Client: What is the target, and where is the antibody meant to sit?

Consultant: It is a WG repeat-containing protein from Campylobacter coli, or possibly one domain of it. The site spans strands and loops that mix charged and hydrophobic side chains. All structures and binding effects here are computed, not measured.

Client: Here is the target: MDKSGKIIAKPKFDSIGSFREGLARVELNGKYGFMDKNGKIVIEPKFDSIWSFREGLAKVGLNGKYGFIDKSGEFVIEPIFDDIYY

And the starting antibody Fv: VH: EVQLVESGGGLVKPGGSLRLSCAASGFTISDYVMHWVRQTPEKRLEWVATIGRNPDNKYFPDSVKGRFTISRDNAKNSLYLQMNSLRAEDTAVYYCARSYSSYPYSVNSGMGVWGQGTTVTVSS VL: DIVMTQTPLSLSVTPGQPASISCKSSQRSELPILFLLVNWYLQKPGQSPQLLIYYGSIRFSGVPDRFSGSGSGTDFTLKISRVEAEDVGVYYCMQLRLGLYTFGGGTKVEIK

Modelled complex:
């Protein structure tokens, strides 16, 4: 619920990135997710770090490990690697 | 103890439909990414369908998109492939496959468990 | 479309000798992770495929250390350091890219 307290409004993000492949990075309370061009949250802010989508994949960090997700939020590379050079 | 058993294969005419089933035992099917992979008479392996742990996330090659549907029934611990508008080139042995791990999981994780396959023949 | 080209198509090997199988992806990528998207499978005669290598180089449980995967760019290799009789079968590479799982055409390994 937003601070206006009446109509459900989009959360105020701490930061919003540029749109790449139809999705923009968003940050809320130190966690990262993705939003579409209509302002809909497609991937809820839950990652410790994220990169922009390229070729349908985005690098993500979770609990000190790195992996990659697709645009549906499914892992393509599990977050089990200490380092993935990108 | 972990097993996948396919069934529902058979002879069908072009334009027909067939539903394949894959019964899982020794694990909970909804914890894993599940796949259908077919092997043609020429022994080529062709990916057919994937369903994520979120069942809304379904993936298909263009060759079957719109004709095939993947689903699962968690209560029966079973995976299904509904095949419609079948063509001669759909003739193959159809395998059900499971990702090797439930956590962390990925759609790219290797297919660590395979069934023995069920044969589909599409012939006039 | 992504095509995975395997070479050779077949390999006849004296037991104890090495074998090497190449798999090449038809399209370049800006992503330096193509190697991590590669899996290798073996189908022994009369059996279903079995996973050998995932994430390009990680051996699946129970796979002997004579199997190794390597690669860079669009070129990927499976090596068997000493071929044994139980290694006979058809080897397939597979890569997930652009939402598609693409298998190579297979390499048949036989004992000479």
């Amino acid at each position: 619920m937003d601070k206006s307290g009446k109509i459900i409004a989009k959360p105020k993000f701490d930061s919003i990135g540029s749109f790449r492949e139809g999705l923009a990075r968003v940050e809320l309370n130190g966690k990262y997710g993705f939003m579409d061009k209509n302002g809909k949250i497609v991937i809820e802010p839950k990652f410790d770090s994220i990169w922009s989508f390229r070729e349908g994949l985005a690098k993500v960090g979770l609990n000190g490990k790195y992996g990659f997700i697709d645009k549906s939020g499914e892992f393509v590379i599990e977050p089990i690697f200490d380092d993935i050079y990108y | 103890e972990v097993q996948l058993v396919e069934s529902g294969g058979g002879l069908v005419k072009p334009g027909g439909s067939l539903r394949l089933s894959c019964a899982a035992s020794g694990f909970t099917i909804s914890d894993y990414v599940m796949h259908w992979v077919r092997q043609t008479p020429e022994k080529r392996l062709e990916w057919v369908a994937t369903i994520g742990r979120n069942p809304d996330n379904k993936y298909f090659p263009d060759s079957v998109k719109g004709r095939f549907t993947i689903s699962r029934d968690n209560a029966k611990n079973s995976l299904y492939l509904q095949m419609n508008s079948l063509r001669a080139e759909d003739t193959a042995v159809y395998y059900c496959a499971r990702s090797y791990s439930s956590y962390p999981y990925s759609v790219n994780s290797g297919m660590g468990v395979w069934g023995q396959g069920t044969t589909v023949t599409v012939s006039s | 479309d992504i095509v995975m080209t395997q070479t050779p198509l077949s390999l006849s090997v004296t037991p104890g000798q090495p074998a090497s199988i190449s798999c090449k992806s038809s399209q370049r990528s800006e992503l330096p992770i193509l190697f991590l998207l590669v899996n290798w499978y073996l189908q022994k005669p009369g059996q279903s495929p079995q996973l050998l290598i995932y994430y390009g180089s990680i051996r699946f449980s129970g796979v002997p250390d004579r199997f190794s995967g390597s690669g860079s760019g669009t070129d990927f290799t499976l090596k068997i350091s000493r071929v044994e009789a139980e290694d006979v079968g058809v080897y397939y590479c597979m890569q997930l890219r652009l939402g598609l799982y693409t298998f190579g055409g297979g390499t048949k390994v036989e004992i000479k």

Consultant: Numbering is sequential along each chain. We label antibody residues heavy or light; the others belong to the target. Each variant is built on, and compared with, the incumbent, the best design so far.

Client: What happens with lysine in place of heavy Ser106?

Consultant: It ranks about the same, so the starting design stays. This CDR-H3 serine lies against target Phe75, Val76 and Glu78 and hydrogen-bonds to the Val76 backbone. Lysine keeps none of that, but new bonds from heavy Ser102 to Glu78 may compensate.

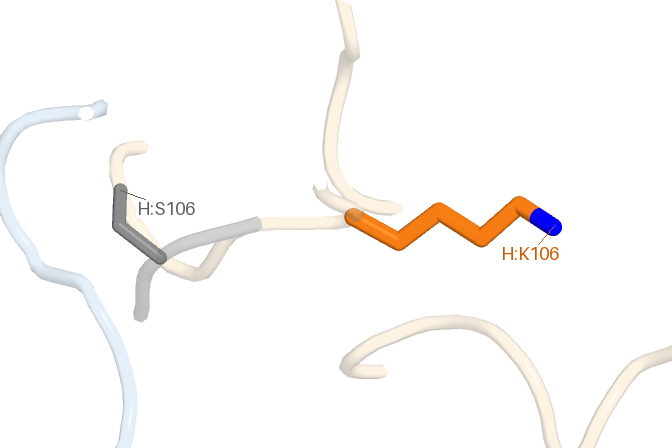
Lysine (orange) in place of heavy Ser106 (gray), with the old binder overlaid on the new pose and no target residue (otherwise blue) near enough to draw. Dashes in these pictures mark polar contacts in a single prediction; the text goes by what most predictions agree on, which may be fewer bonds.

Client: And isoleucine in place of heavy Val107, asparagine in place of light Leu31, and glycine in place of light Leu98?

Consultant: Predicted binding is much the same. Isoleucine preserves valine's contacts with Glu74 and Val76 and its backbone bond to Phe75. The leucines' packing around Glu55 fades, and salt bridges to Arg54 and Glu55 disappear. The contacts don't explain why this is tolerated.

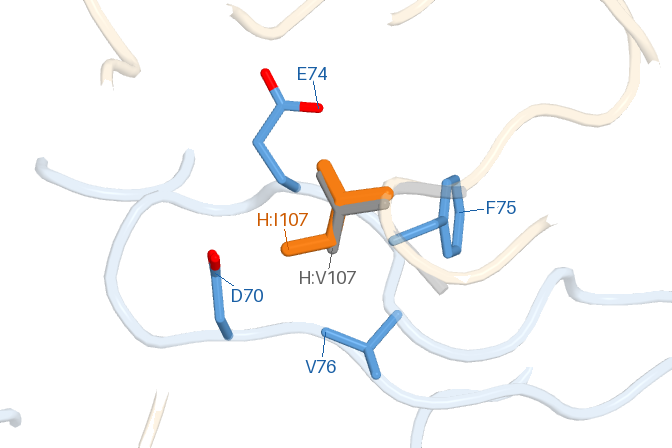
Isoleucine in place of heavy Val107, with target Asp70, Glu74, Phe75 and Val76.

Client: What about tryptophan in place of heavy Tyr105 and phenylalanine in place of light Leu36?

Consultant: The pair ranks level with the incumbent. Tryptophan loses tyrosine's hydrogen bonds to Glu74 and Glu78, while phenylalanine keeps the Ile77 contact and reaches Phe81. Loss and gain may cancel.

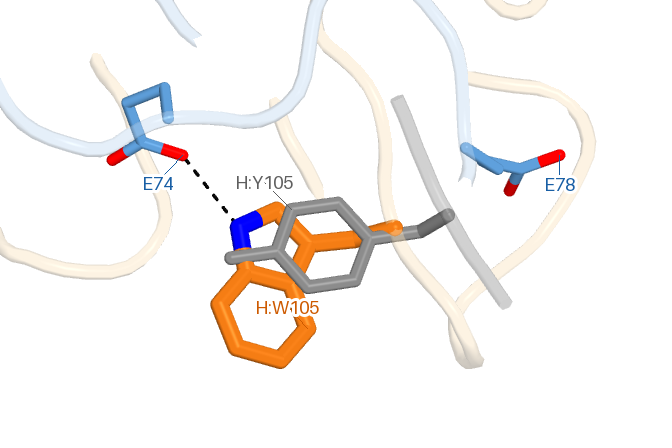
Tryptophan in place of heavy Tyr105, with target Glu74 and Glu78.

Client: Arginine in place of heavy Ser109?

Consultant: It is expected neither to help nor to hurt. Serine only grazes Glu78, whereas arginine forms a salt bridge with it. However, heavy Asn57 and heavy Tyr59 lose their bonds to Glu74 and Asp70, perhaps offsetting the gain.

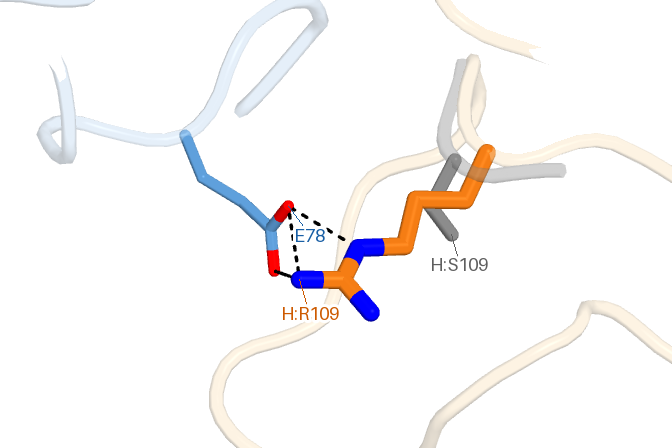
Arginine in place of heavy Ser109, with target Glu78.

Client: Arginine in place of heavy Gly52?

Consultant: This ranks better and becomes the incumbent. The CDR-H2 glycine scarcely reaches Glu74. Arginine forms salt bridges with Asp70 and Glu74 and a hydrogen bond to Ser72. A long, positive side chain suits these neighboring acids, which probably outweighs losing heavy Tyr59's bond to Asp70.

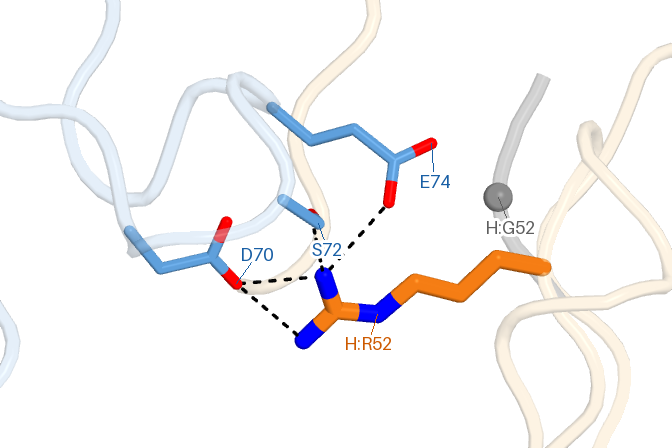
Arginine in place of heavy Gly52, with target Asp70, Ser72 and Glu74.

Client: How about threonine in place of heavy Ser109 and tyrosine in place of light Leu96?

Consultant: That is a better predicted binder, and both replacements carry forward. The serine has no stable contact and the CDR-L3 leucine only brushes Val76; both new residues rest against that valine. Heavy Tyr103 also settles onto Phe75, Glu78 and Pro79. Covering more nonpolar surface may explain the gain, though neither replacement can take sole credit.

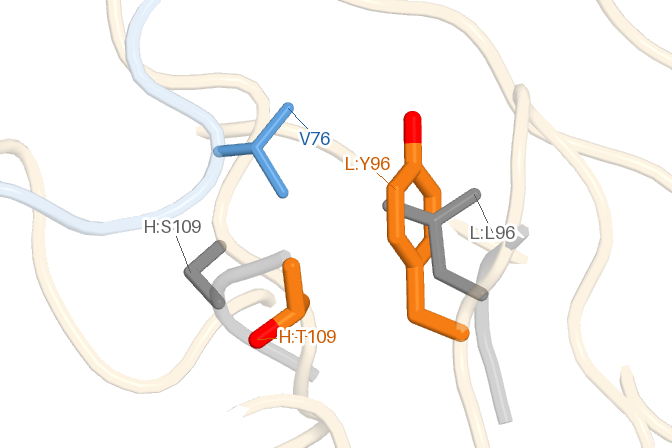
Tyrosine in place of light Leu96 and threonine in place of heavy Ser109, with target Val76.

Client: Threonine in place of light Arg97?

Consultant: The ranking hardly moves. Arginine's salt bridge to Glu55 and its bond to that residue's backbone vanish. Light Leu98 gains contact with Gly56 and Leu57, possibly making up the difference.

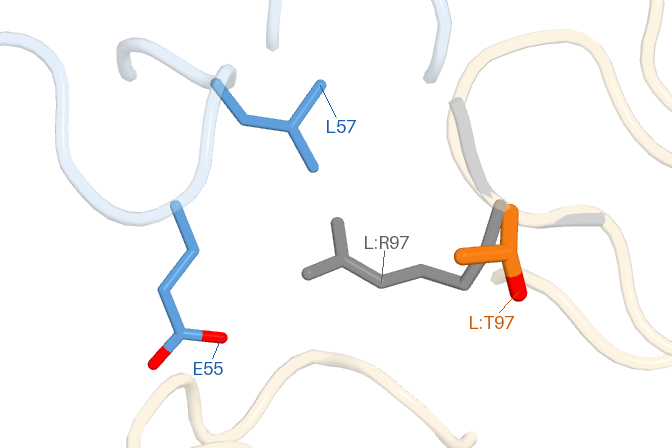
Threonine in place of light Arg97, with target Glu55 and Leu57.

Client: Glutamate in place of heavy Ser106, with valine in place of light Leu36?

Consultant: This variant ranks far worse. In the incumbent, serine hydrogen-bonds to Glu78 and the Phe75 backbone. Glutamate gives up those bonds and brings negative charge close to Glu74. Valine retains leucine's Ile77 contact, so repulsion is the likelier cause, though the pair isn't separated.

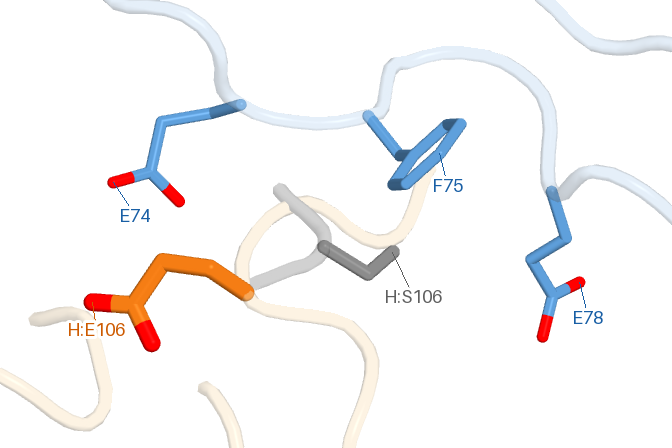
Glutamate in place of heavy Ser106, with target Glu74, Phe75 and Glu78.

Client: Isoleucine in place of light Leu31 and proline in place of light Tyr55?

Consultant: Together they are expected to hurt greatly. The CDR-L2 tyrosine covers Ile77, Ile80 and Phe81 and bonds to the Glu78 backbone; proline makes no lasting contact. Isoleucine keeps Glu55 and Leu57 but loses Arg54 and Tyr86. Uncovering the hydrophobic patch plausibly matters most, and proline may also distort its loop.

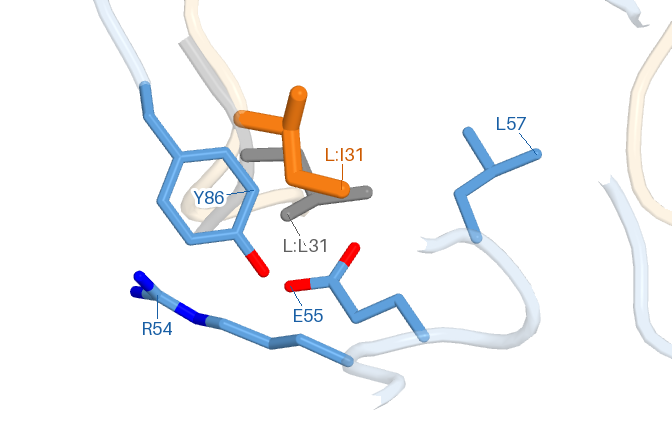
Isoleucine in place of light Leu31, with target Arg54, Glu55, Leu57 and Tyr86.

Client: What does lysine in place of light Glu30 do?

Consultant: It leaves predicted binding about unchanged. The backbone bond from this CDR-L1 position to Glu55 survives, and the close pairing of negative charges disappears. Light Leu31 loses touch with Leu57, which might offset that relief.

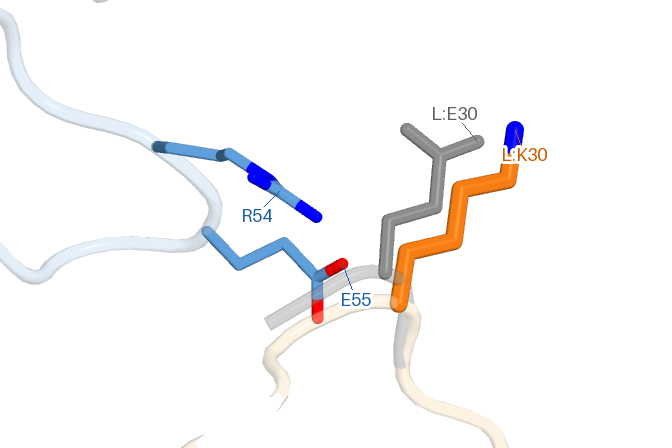
Lysine in place of light Glu30, with target Arg54 and Glu55.

Client: Leucine in place of heavy Tyr100, and serine in place of heavy Thr109?

Consultant: It is roughly a tie, so threonine stays. The tyrosine has only a faint Glu78 contact to lose. Serine lets go of Val76 and heavy Tyr103 loses its packing, while heavy Ser106 gains a bond to the Val76 backbone. This suggests that the threonine is not essential.

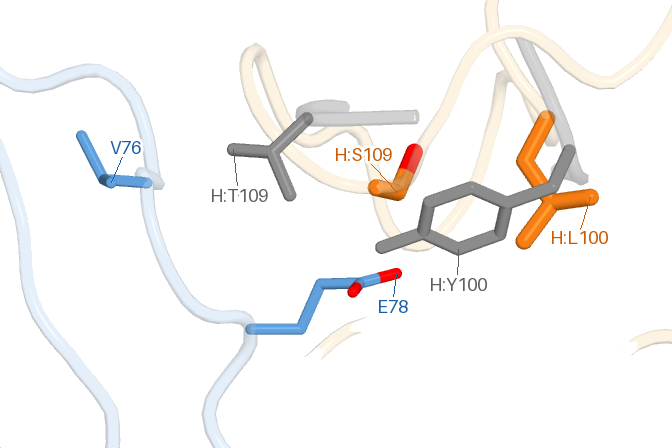
Serine in place of heavy Thr109 and leucine in place of heavy Tyr100, with target Val76 and Glu78.

Client: Isoleucine in place of light Val38?

Consultant: No real change is predicted. Neither residue consistently touches the target, so the extra carbon presumably has little to contribute.

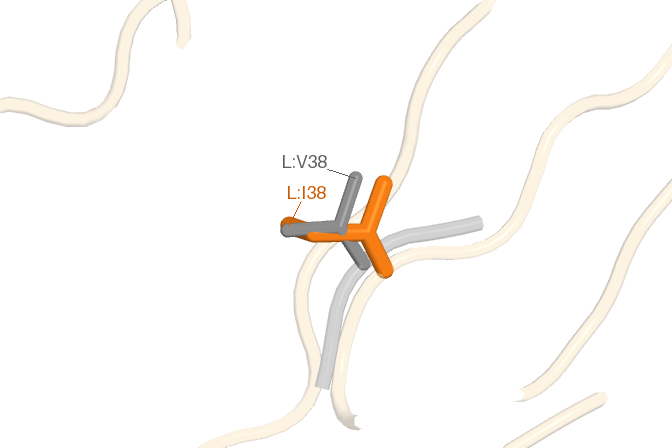
Isoleucine in place of light Val38, with no target residue near enough to draw.

Client: And phenylalanine in place of heavy Tyr103, aspartate in place of heavy Ser106, and proline in place of light Arg97?

Consultant: That makes a poorer predicted binder. Phenylalanine loses tyrosine's contacts with Phe75, Glu78 and Pro79, and proline loses the Glu55 salt bridge. Aspartate trades serine's hydrogen bonds for a negative charge near Glu74, and CDR-H3's backbone bonds to Phe75 break. The echo of the glutamate variant points toward the acid, but any of the three could contribute.

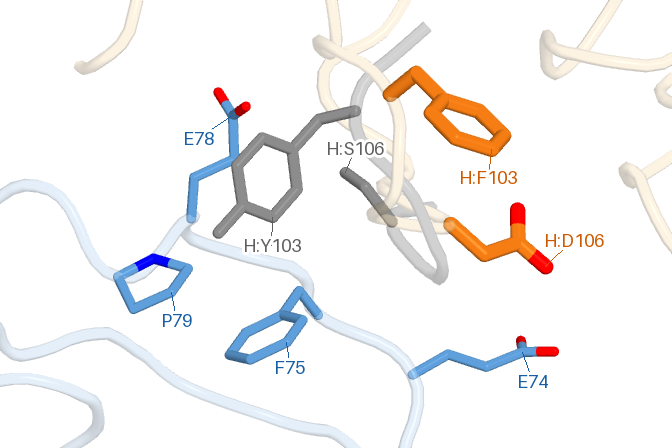
Aspartate in place of heavy Ser106 and phenylalanine in place of heavy Tyr103, with target Glu74, Phe75, Glu78 and Pro79.

Client: Serine in place of heavy Val107, aspartate in place of heavy Asn108, and glycine in place of light Arg28?

Consultant: The combination ranks worse. Valine sits against Glu74, Phe75 and Val76, pairing its backbone with Phe75, whereas serine only skims that strand. The other two positions have marginal contacts to begin with. Losing valine's fit is a likely cause, though adding an acid near an acidic surface may contribute.

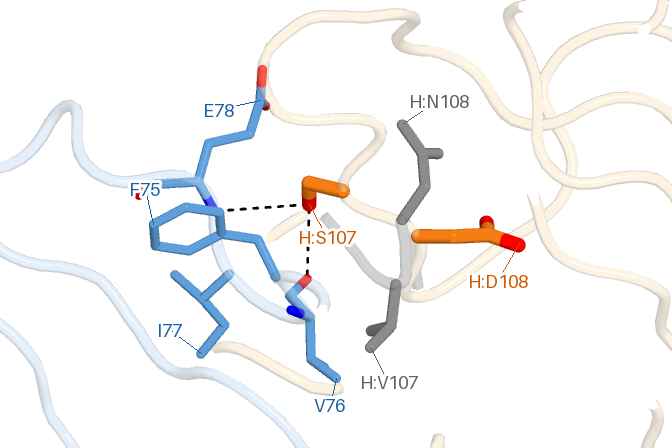
Serine in place of heavy Val107 and aspartate in place of heavy Asn108, with the old binder overlaid on the new pose beside target Phe75 through Glu78.

Client: Phenylalanine in place of light Tyr55?

Consultant: It ranks alongside the incumbent. The bond to the Glu78 backbone goes with the hydroxyl, but the ring still covers Ile77, Ile80 and Phe81. The ring seems to be what matters, although a new bond from heavy Tyr100 to Glu78 may also compensate.

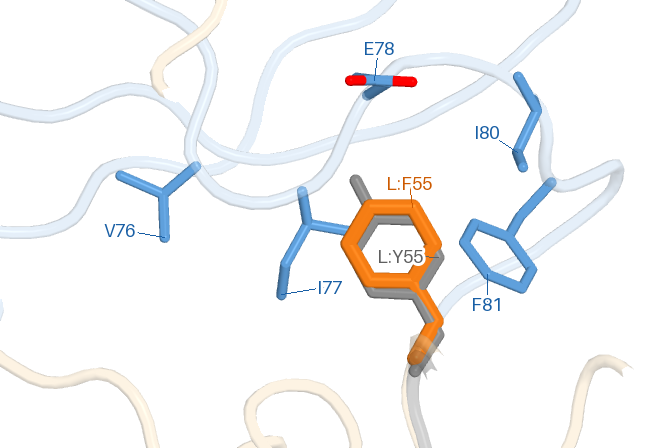
Phenylalanine in place of light Tyr55, with target Ile77, Glu78, Ile80 and Phe81.

Client: And phenylalanine in place of light Leu31?

Consultant: This is a comparable predicted binder. Like leucine, it meets Arg54, Glu55 and Leu57, though it misses Tyr86. Light Glu30 loses both its bond to Glu55 and its unfavorable closeness to that acid, perhaps an even trade.

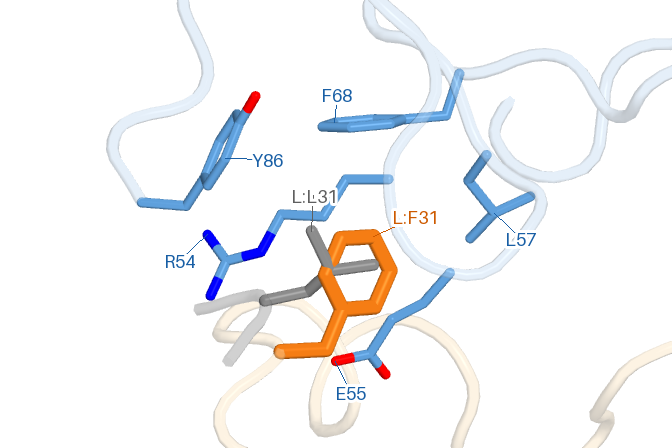
Phenylalanine in place of light Leu31, with target Arg54, Glu55, Leu57 and Tyr86.

Client: What about tyrosine in place of heavy Asn57, glycine in place of heavy Asn108, and serine in place of light Pro32?

Consultant: The set is expected to help, and all three enter the incumbent. Tyrosine exchanges a glancing Glu74 contact for packing against Ser72, to which heavy Arg52 regains its hydrogen bond. Serine swaps proline's Tyr86 contact for a bond to the Tyr85 backbone. Glycine sheds only faint contacts and may let CDR-H3 bend more easily. Their separate contributions are unknown.

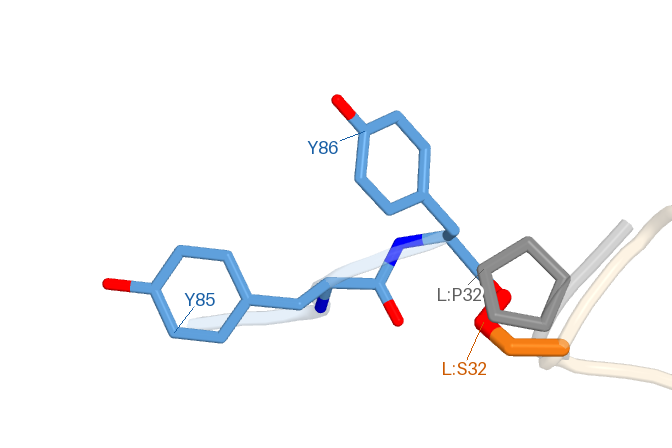
Serine in place of light Pro32, with target Tyr85 and Tyr86.

Client: Isoleucine in place of heavy Val107, with proline in place of light Glu30?

Consultant: The ranking is essentially unchanged, so neither is kept. Isoleucine again preserves the Phe75 backbone bond and the Glu74 and Val76 contacts. Proline lies against Arg54 and Glu55, giving up the salt bridge and backbone bond there but also removing repulsion, which may balance out.

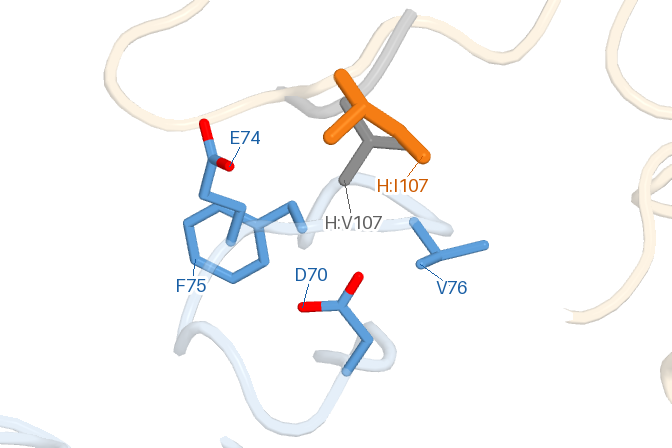
Isoleucine in place of heavy Val107, with target Asp70, Glu74, Phe75 and Val76.

Client: Which design comes out best overall?

Consultant: The one carrying heavy Arg52, Tyr57, Gly108 and Thr109, with light Ser32 and Tyr96. It ranks far better than the start, and its predicted interface is moderately confident.

Its sequence is: VH: EVQLVESGGGLVKPGGSLRLSCAASGFTISDYVMHWVRQTPEKRLEWVATIRRNPDYKYFPDSVKGRFTISRDNAKNSLYLQMNSLRAEDTAVYYCARSYSSYPYSVGTGMGVWGQGTTVTVSS VL: DIVMTQTPLSLSVTPGQPASISCKSSQRSELSILFLLVNWYLQKPGQSPQLLIYYGSIRFSGVPDRFSGSGSGTDFTLKISRVEAEDVGVYYCMQYRLGLYTFGGGTKVEIK

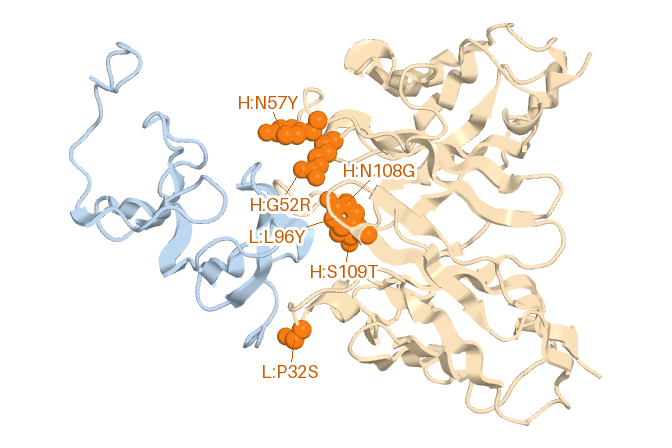
The final complex, with the target pale blue, the binder pale orange and side chains that differ from the start as orange spheres.

Client: So what does this target want from a binder?

Consultant: The predictions favor a long, positive side chain at heavy 52, reaching target Asp70 and Glu74; that arginine is the only gain traced to a single replacement. Salt bridges are not always decisive, since adding one at heavy 109 or removing one at light 97 changes little.

Along target Glu74 to Glu78, they favor a small hydrogen-bonding residue at heavy 106, though lysine is tolerated, and valine or isoleucine at heavy 107, with its backbone paired to Phe75. They also favor an aromatic ring at light 55 over Ile77, Ile80 and Phe81. Tyrosines at light 96 against Val76 and heavy 57 against Ser72, and serine at light 32 bonding to Tyr85, have support only as parts of combinations.

The choices to avoid are acids at heavy 106, proline at light 55, and serine at heavy 107 alongside aspartate at heavy 108. Each appears in a poorer predicted binder, though always with other replacements.